The target is the BclA C-terminal domain-containing protein: MGMKTIGRFTYDNATVSAVAAGEAIPVPNITVSTGCISCDGKNITINKPGVYEILCNFTFTATATGPIETQMYRGGNPIPGAHAVDTATTIGNYTSQAFHAVVTVPCNAPQAIINVKANYDTSVRVANIIVIKVA

The starting binder is a nanobody, numbered sequentially along its chain: EVQLVESGGGLVQAGGSLRLSCAASGSISSIRITGWYRQAPGKQRVVVASIKSNGETAYSNSVKGRFTISRDNAKNTVYLQMNSLKPEDTAVYYCWLIDSRVRQYWGQGTQVTVSS

Predicted structure:
Amino acid sequence: MGMKTIGRFTYDNATVSAVAAGEAIPVPNITVSTGCISCDGKNITINKPGVYEILCNFTFTATATGPIETQMYRGGNPIPGAHAVDTATTIGNYTSQAFHAVVTVPCNAPQAIINVKANYDTSVRVANIIVIKVA
Amino acid sequence: EVQLVESGGGLVQAGGSLRLSCAASGSISSIRITGWYRQAPGKQRVVVASIKSNGETAYSNSVKGRFTISRDNAKNTVYLQMNSLKPEDTAVYYCWLIDSRVRQYWGQGTQVTVSS
């Protein structure tokens, strides 16, 4: 079933995944993947030119108090507007964030590598990232 | 490889106390952050206490004022002193650690049961 180009990568486990600040949020479960979109467990690789919509949602809690930022990256560069910010005043209370991006993968550089990083130590209950080729 | 081994769990009456210990075996880099998670049956695992390499501690609202996290760097051991225990504290408690090389370790868990 490969008529559409779509990938969906998740973590959804009550045991949770602890993630250190600056590390990519794990999405090891591949629920949908066409041949041009792959994931190594945290880095999503798009290998075909096109315009892609990237949607994500997360449920997590800080494991230490302080500022919270979650940011989507392309090739190590932050994608403007594809982030969420907050402040953790306690630990162990789960909260949710969601954001999107649109990414163009050009014909002359037909690869993009996407991940989402937390700038704080966090415990991930849910991560869900969907990549859809829209053009 | 490094193993984390919890001890000190058991059955205790409400209002009682327990002290959990977590010893790291093997060759471990400096600790970046360590702490205790717990998971009750049918619930999600949640962090209840953490301590950073600089000594800063954090507690969930559910345990603050009753639980105290501490560590003994000479023994590579982290402790959770649990006072004024409630039936709601019944869970498997897991020791957890991230070292300076950003490697993550989990213990096997120790059961704490608080009877009314």

All structures and binding outcomes here are computed predictions, and none has been measured.

## Design 1: p.Ser50Gly

The binder's Ser50, in CDR2, hydrogen-bonds to the backbone of target Thr63. Predicted affinity after p.Ser50Gly stands far below that of the starting design. Glycine only grazes target Ile91, and binder Val47 also loses its contact with Thr63. The serine hydroxyl probably holds this part of the interface in place, and Ser50 stays.

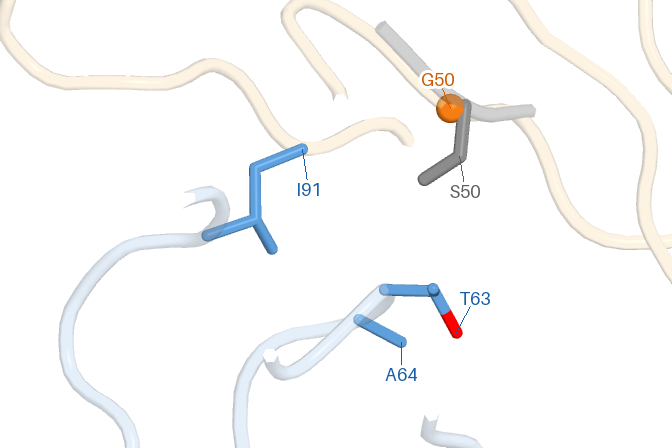
The p.Ser50Gly edit, with the old side chain in gray, the new residue in orange, and target Thr63, Ala64 and Ile91 in blue. Only one of the repeated predictions is pictured each time, with dashes for its possible hydrogen bonds; only those that persist from model to model count as bonds in the text.

## Design 2: p.Gln104Ser

In CDR3, Gln104 rests against target Ala18 and hydrogen-bonds to its backbone. According to the prediction, p.Gln104Ser makes the binder better at holding the target. Serine gives up the packing but keeps the hydrogen bond, perhaps more cheaply, since a short side chain has less freedom to lose. This becomes the best design so far.

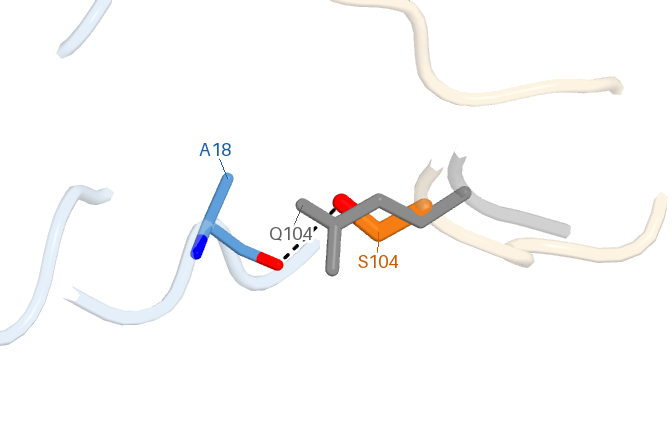
The p.Gln104Ser edit beside target Ala18.

## Design 3: p.Ala58Val and p.Tyr59Phe

In CDR2, Ala58 lies against target Ile91, while Tyr59 makes a backbone hydrogen bond with target Thr90. If both edits are introduced, binding is expected to weaken greatly. The binder can no longer be placed reliably, and neither edit is kept. Valine's branching may crowd the target, but its effect cannot be separated from the loss of the tyrosine hydroxyl.

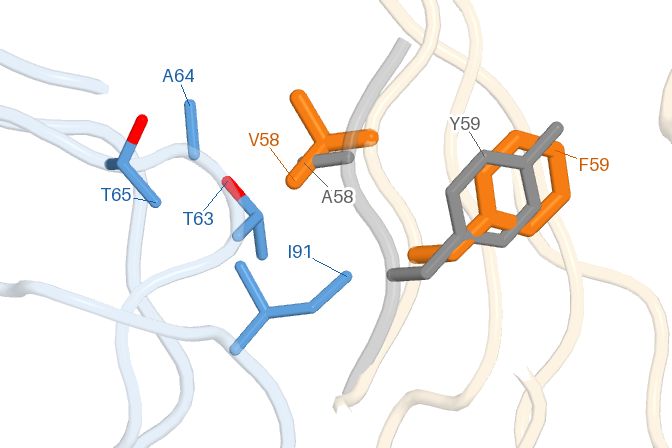
The p.Ala58Val and p.Tyr59Phe edits with target Thr63, Ala64, Thr65 and Ile91.

## Design 4: p.Lys52Tyr

Lys52, also in CDR2, only brushes target Ala64. Computed affinity after p.Lys52Tyr falls far below that of the best design so far. The bound arrangement is uncertain, so contacts cannot explain the loss. A rigid ring may not fit where flexible lysine does, or the charge may matter. Lys52 stays.

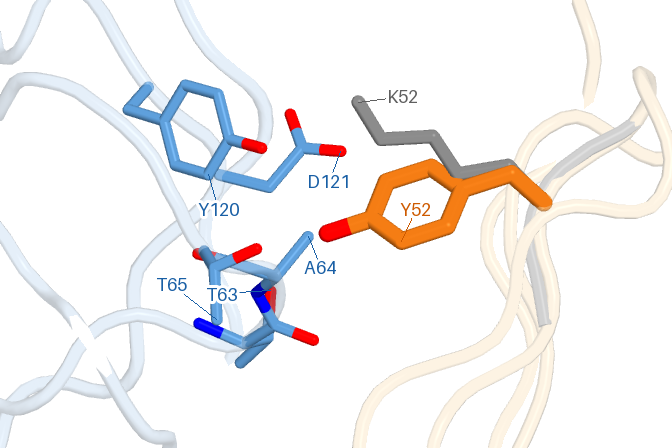
The p.Lys52Tyr variant laid onto the earlier design's pose, near target Thr63, Ala64, Thr65, Tyr120 and Asp121.

## Design 5: p.Lys52Tyr and p.Ser104Asp

Here tyrosine at binder position 52, near target Ala64, is paired with aspartate in place of Ser104, which bonds to the backbone of target Ala18. The prediction makes this binder much worse at holding the target, and it yields no dependable pose. Since p.Lys52Tyr alone already does this, we learn little about aspartate. Both edits are dropped.

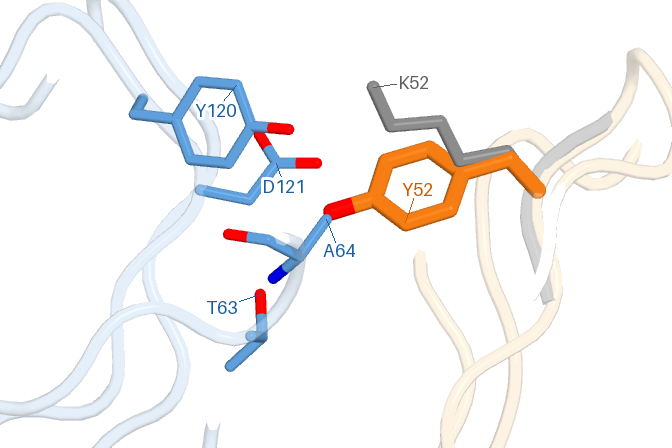
The p.Lys52Tyr edit in this variant, laid onto the earlier design's pose beside target Thr63, Ala64, Tyr120 and Asp121.

## Design 6: p.Ile98Arg

Ile98, in CDR3, makes a nonpolar contact with target Ala20. With p.Ile98Arg, binding is predicted to weaken sharply. Arginine still meets Ala20 and adds hydrogen bonds to the backbone of target Ala18 and Val19. However, binder Tyr37 loses its packing with target Val16 and Ser123, as does binder Val47 with target Thr63. Accommodating the long side chain seems to cost more elsewhere than it gains locally, and the edit is discarded.

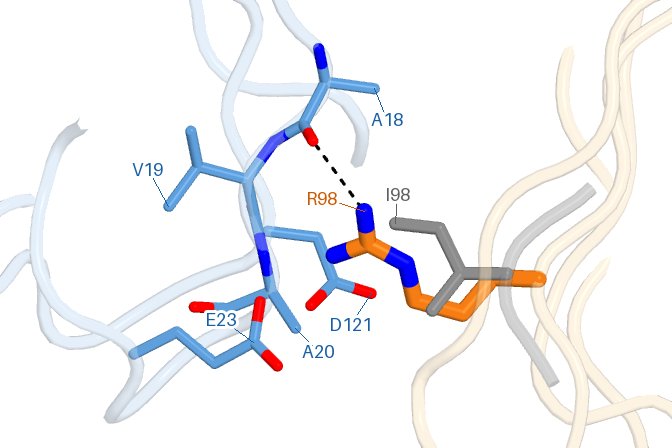
The p.Ile98Arg edit among target Ala18, Val19, Ala20, Glu23 and Asp121.

## Design 7: p.Ala58Leu

This edit enlarges the binder's Ala58, which sits against target Ile91. Modelled affinity after p.Ala58Leu is far below that of the best design so far, and no trustworthy complex emerges. Leucine and isoleucine are natural hydrophobic partners, but only given room, which is probably lacking here. Ala58 remains.

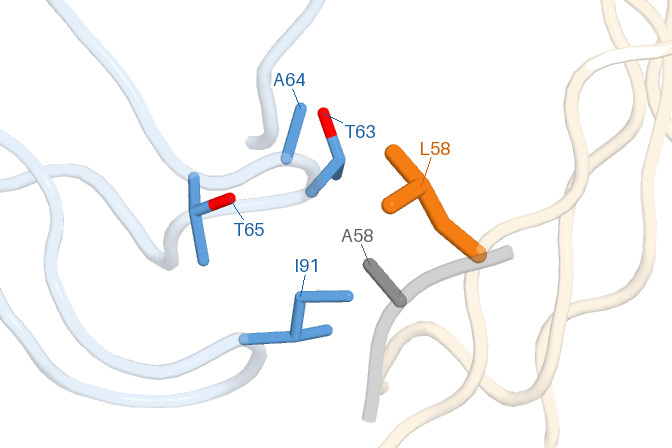
The p.Ala58Leu edit with target Thr63, Ala64, Thr65 and Ile91.

## Design 8: p.Ala58Pro

The same binder alanine, next to target Ile91, now becomes proline. According to the prediction, p.Ala58Pro leaves the binder far less able to hold the target. Its placement is again unresolved. Proline adds bulk, restricts the backbone and removes an amide hydrogen, any of which could disturb this close fit. Alanine is retained.

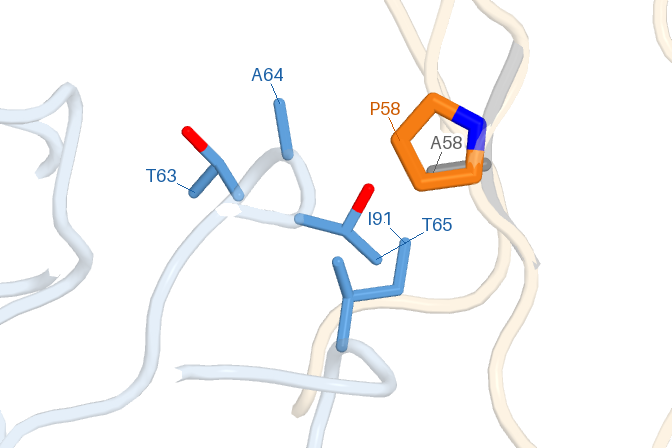
The p.Ala58Pro variant overlaid on the earlier design's pose, with target Thr63, Ala64, Thr65 and Ile91.

## Design 9: p.Val102Ser

In the best design so far, Val102 of CDR3 touches target Ala20 and Glu23. If p.Val102Ser is introduced, binding is expected to improve. Serine keeps only the Glu23 contact, while binder Ile98 gains one with target Asp121 and binder Tyr37 loses one with target Val16. A small polar group plausibly suits the charged glutamate better than valine's methyl groups do. The edit is carried forward alongside p.Gln104Ser.

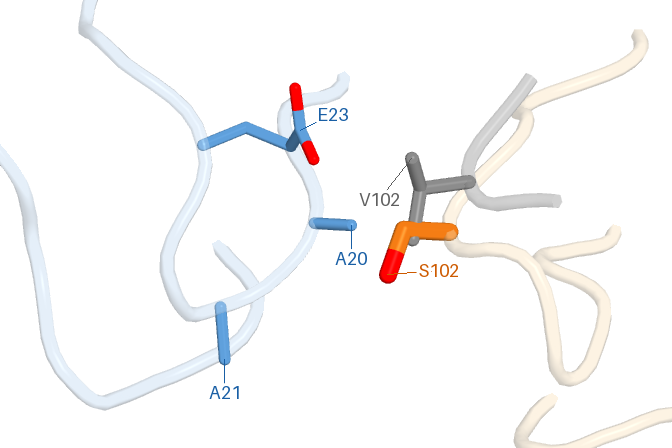
The p.Val102Ser edit near target Ala20, Ala21 and Glu23.

## Design 10: p.Arg32His and p.Ile98Thr

Arg32, in CDR1, forms a salt bridge with target Asp121, and binder Ile98 lies against target Ala20 and Asp121. Predicted affinity after the two edits rises above that of the best design so far, so both are kept.

Histidine hydrogen-bonds to Asp121 and packs against it, while threonine only skims Ala20. Three contacts appear elsewhere: binder Ile33, Tyr37 and Lys52 meet target Thr63, Val16 and Ala64, respectively. The smaller side chains may let the surfaces settle together, though neither edit can be credited alone.

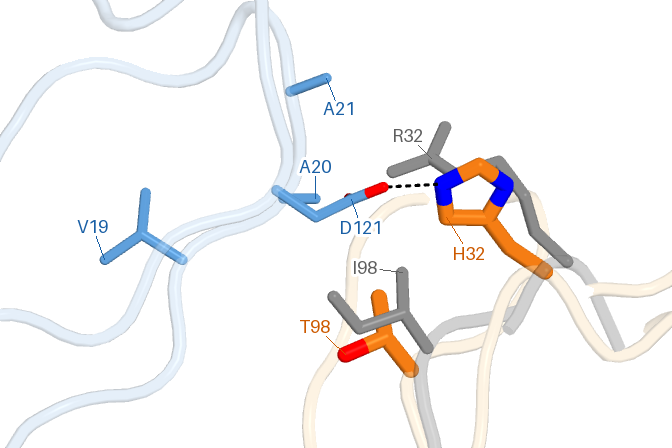
The p.Arg32His and p.Ile98Thr edits with target Val19, Ala20, Ala21 and Asp121.

## Design 11: p.Ile33Val

Ile33, in CDR1, now touches both Thr63 and Asp121 of the target. The prediction has p.Ile33Val making the binder much worse at holding the target. Valine loses Thr63 and hardly reaches Asp121, and binder His32 stops packing against that aspartate too. Although only one carbon smaller, valine appears too short to span the two target residues. Ile33 stays.

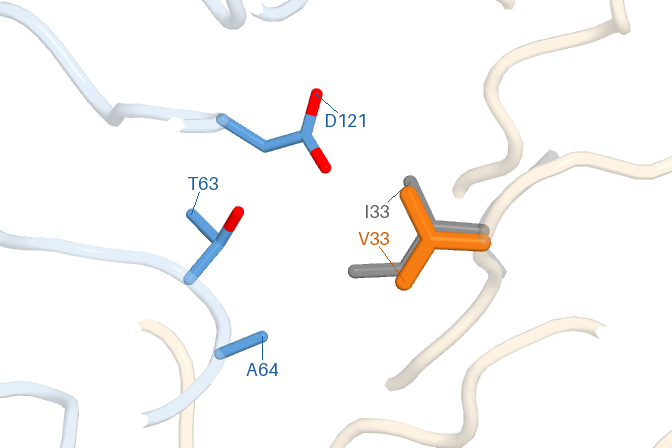
The p.Ile33Val edit beside target Thr63, Ala64 and Asp121.

## Design 12: p.His32Arg and p.Ser102Met

Binder His32 packs and hydrogen-bonds with target Asp121, and binder Ser102 touches target Glu23. If these become arginine and methionine, binding is predicted to weaken. The salt bridge returns, methionine reaches target Ala20 as well as Glu23, and binder Ser60 gains target Ile91. Yet binder Ile33 and Lys52 lose target Thr63 and Ala64. The longer side chains may prevent close seating, but their separate effects are unknown. Neither is kept.

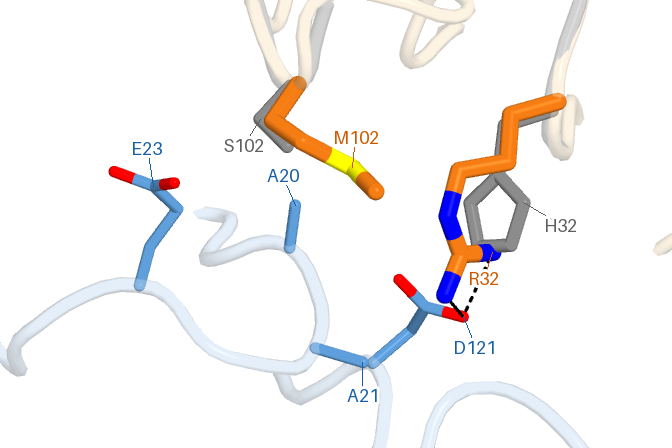
The p.Ser102Met and p.His32Arg edits with target Ala20, Ala21, Glu23 and Asp121.

## Design 13: p.Ser50Gln

This edit puts a longer polar side chain where binder Ser50 bonds to the backbone of target Thr63. Computed affinity after p.Ser50Gln lies far below that of the best design so far, with no reliable bound structure. Glutamine can make hydrogen bonds, but it probably overshoots a gap that serine fits. The edit is set aside.

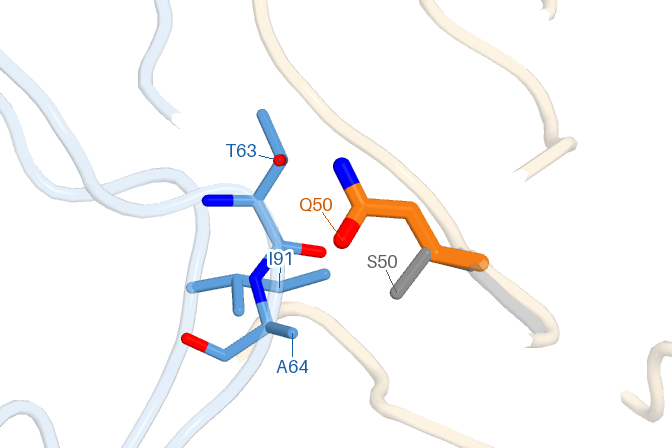
The p.Ser50Gln variant laid onto the earlier design's pose, near target Thr63, Ala64 and Ile91.

## Design 14: p.Ser104Arg

The binder's Ser104 supplies the hydrogen bond to the backbone of target Ala18. According to the prediction, p.Ser104Arg greatly loosens the binder's hold on the target. The pose is too uncertain to show new contacts. A preference for a short, neutral side chain would fit both this result and serine's advantage over glutamine. Ser104 remains.

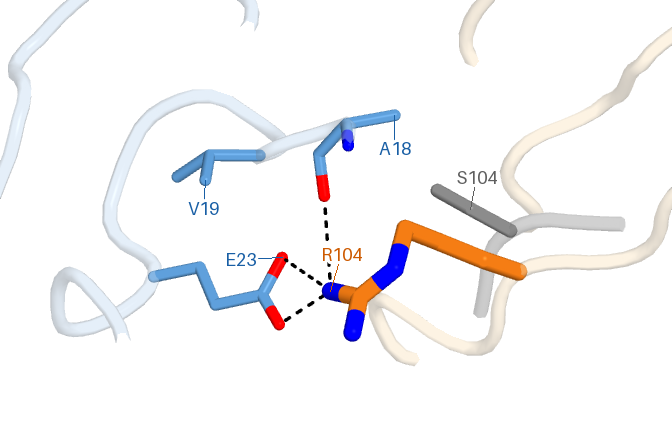
The p.Ser104Arg edit with target Ala18, Val19 and Glu23.

## Design 15: p.Ile33Met

Unbranched methionine replaces binder Ile33, which contacts target Thr63 and Asp121. With p.Ile33Met, binding is expected to weaken. Methionine keeps both contacts, but binder Lys52 loses its packing with target Ala64. Retaining that reach may explain why the loss is smaller than with valine, while methionine's flexibility may give a less settled fit than isoleucine. The edit is not kept.

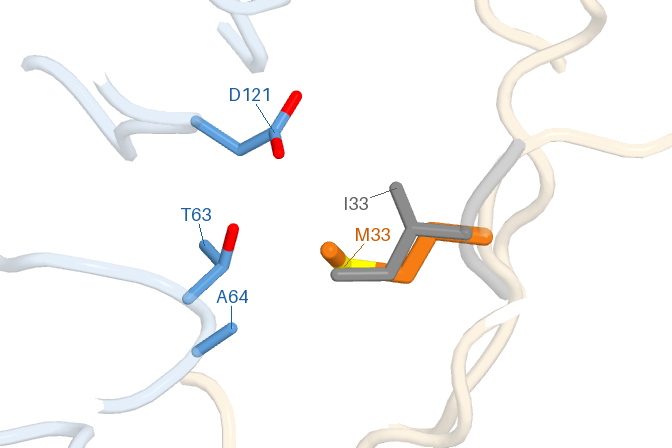
The p.Ile33Met edit near target Thr63, Ala64 and Asp121.

## Design 16: p.Ile33Tyr

An aromatic ring now takes the place of binder Ile33 against target Thr63 and Asp121. Predicted affinity after p.Ile33Tyr stands far below that of the best design so far. The binder finds no well-defined position, and the likeliest reading is that tyrosine is too bulky. Isoleucine stays.

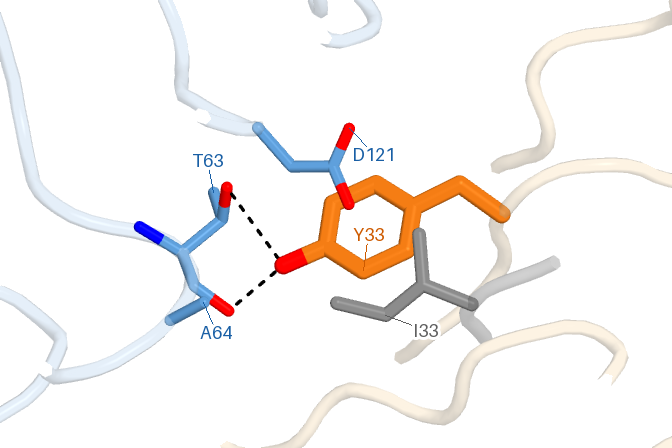
The p.Ile33Tyr edit with target Thr63, Ala64 and Asp121.

## Design 17: p.Ser50Asp

This edit gives a negative charge to binder position 50, where serine bonds to the backbone of target Thr63. In the prediction, p.Ser50Asp makes the binder far worse at holding the target, and its placement is unreliable. Aspartate cannot normally donate a side-chain hydrogen bond and is costly to bury, either of which might be responsible. Ser50 is retained.

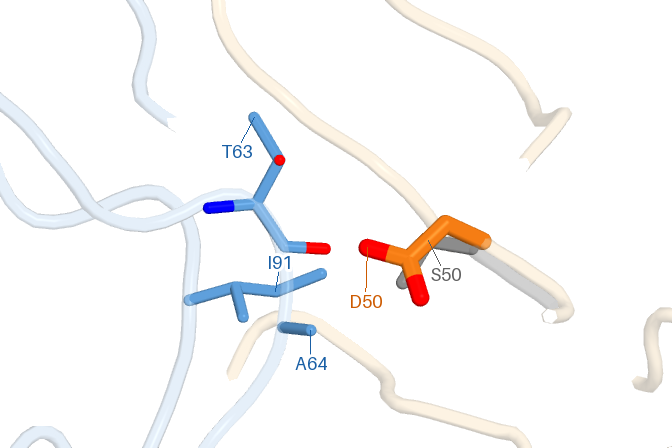
The p.Ser50Asp variant overlaid on the earlier design's pose, beside target Thr63, Ala64 and Ile91.

## What this target wants from a binder

The best design overall is design 10, which carries p.Arg32His, p.Ile98Thr, p.Val102Ser and p.Gln104Ser and is predicted to bind far better than the start.

Its sequence is: EVQLVESGGGLVQAGGSLRLSCAASGSISSIHITGWYRQAPGKQRVVVASIKSNGETAYSNSVKGRFTISRDNAKNTVYLQMNSLKPEDTAVYYCWLTDSRSRSYWGQGTQVTVSS

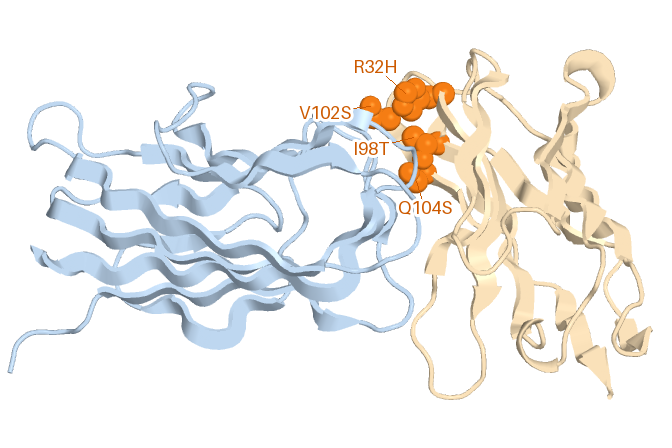
The final complex, with the target in pale blue, the binder in pale orange and the side chains that differ from the start as orange spheres.

In this confidently modelled interface, the binder's framework supplies much of the contact. Tyr37 meets target Val16 and Ser123. Gln44 and Arg45 together hydrogen-bond to target Arg125, Ala14 and Tyr94, while Val46, Val47 and Asn61 lie along the target stretch from Thr90 to Tyr94. In CDR3, Trp96 rests on target Ala18 and Thr63. None of these binder residues is edited, so their importance is inferred from structure alone.

The predictions favor serine at binder positions 50 and 104, where short, neutral side chains bond to the target backbone at Thr63 and Ala18. They favor isoleucine at 33 to span target Thr63 and Asp121, alanine at 58 against target Ile91, lysine over tyrosine at 52, and serine at 102 beside target Glu23. Binder His32, facing target Asp121, and Thr98 are supported as a pair.

The predictions argue against added bulk at binder positions 33, 50, 52 and 58, proline at 58, aspartate at 50 and arginine at 98 or 104. They also discourage trimming Ile33 or Ser50. This target appears to prefer compact side chains just long enough to reach their partners, since a new hydrogen bond or salt bridge can come at the expense of packing elsewhere.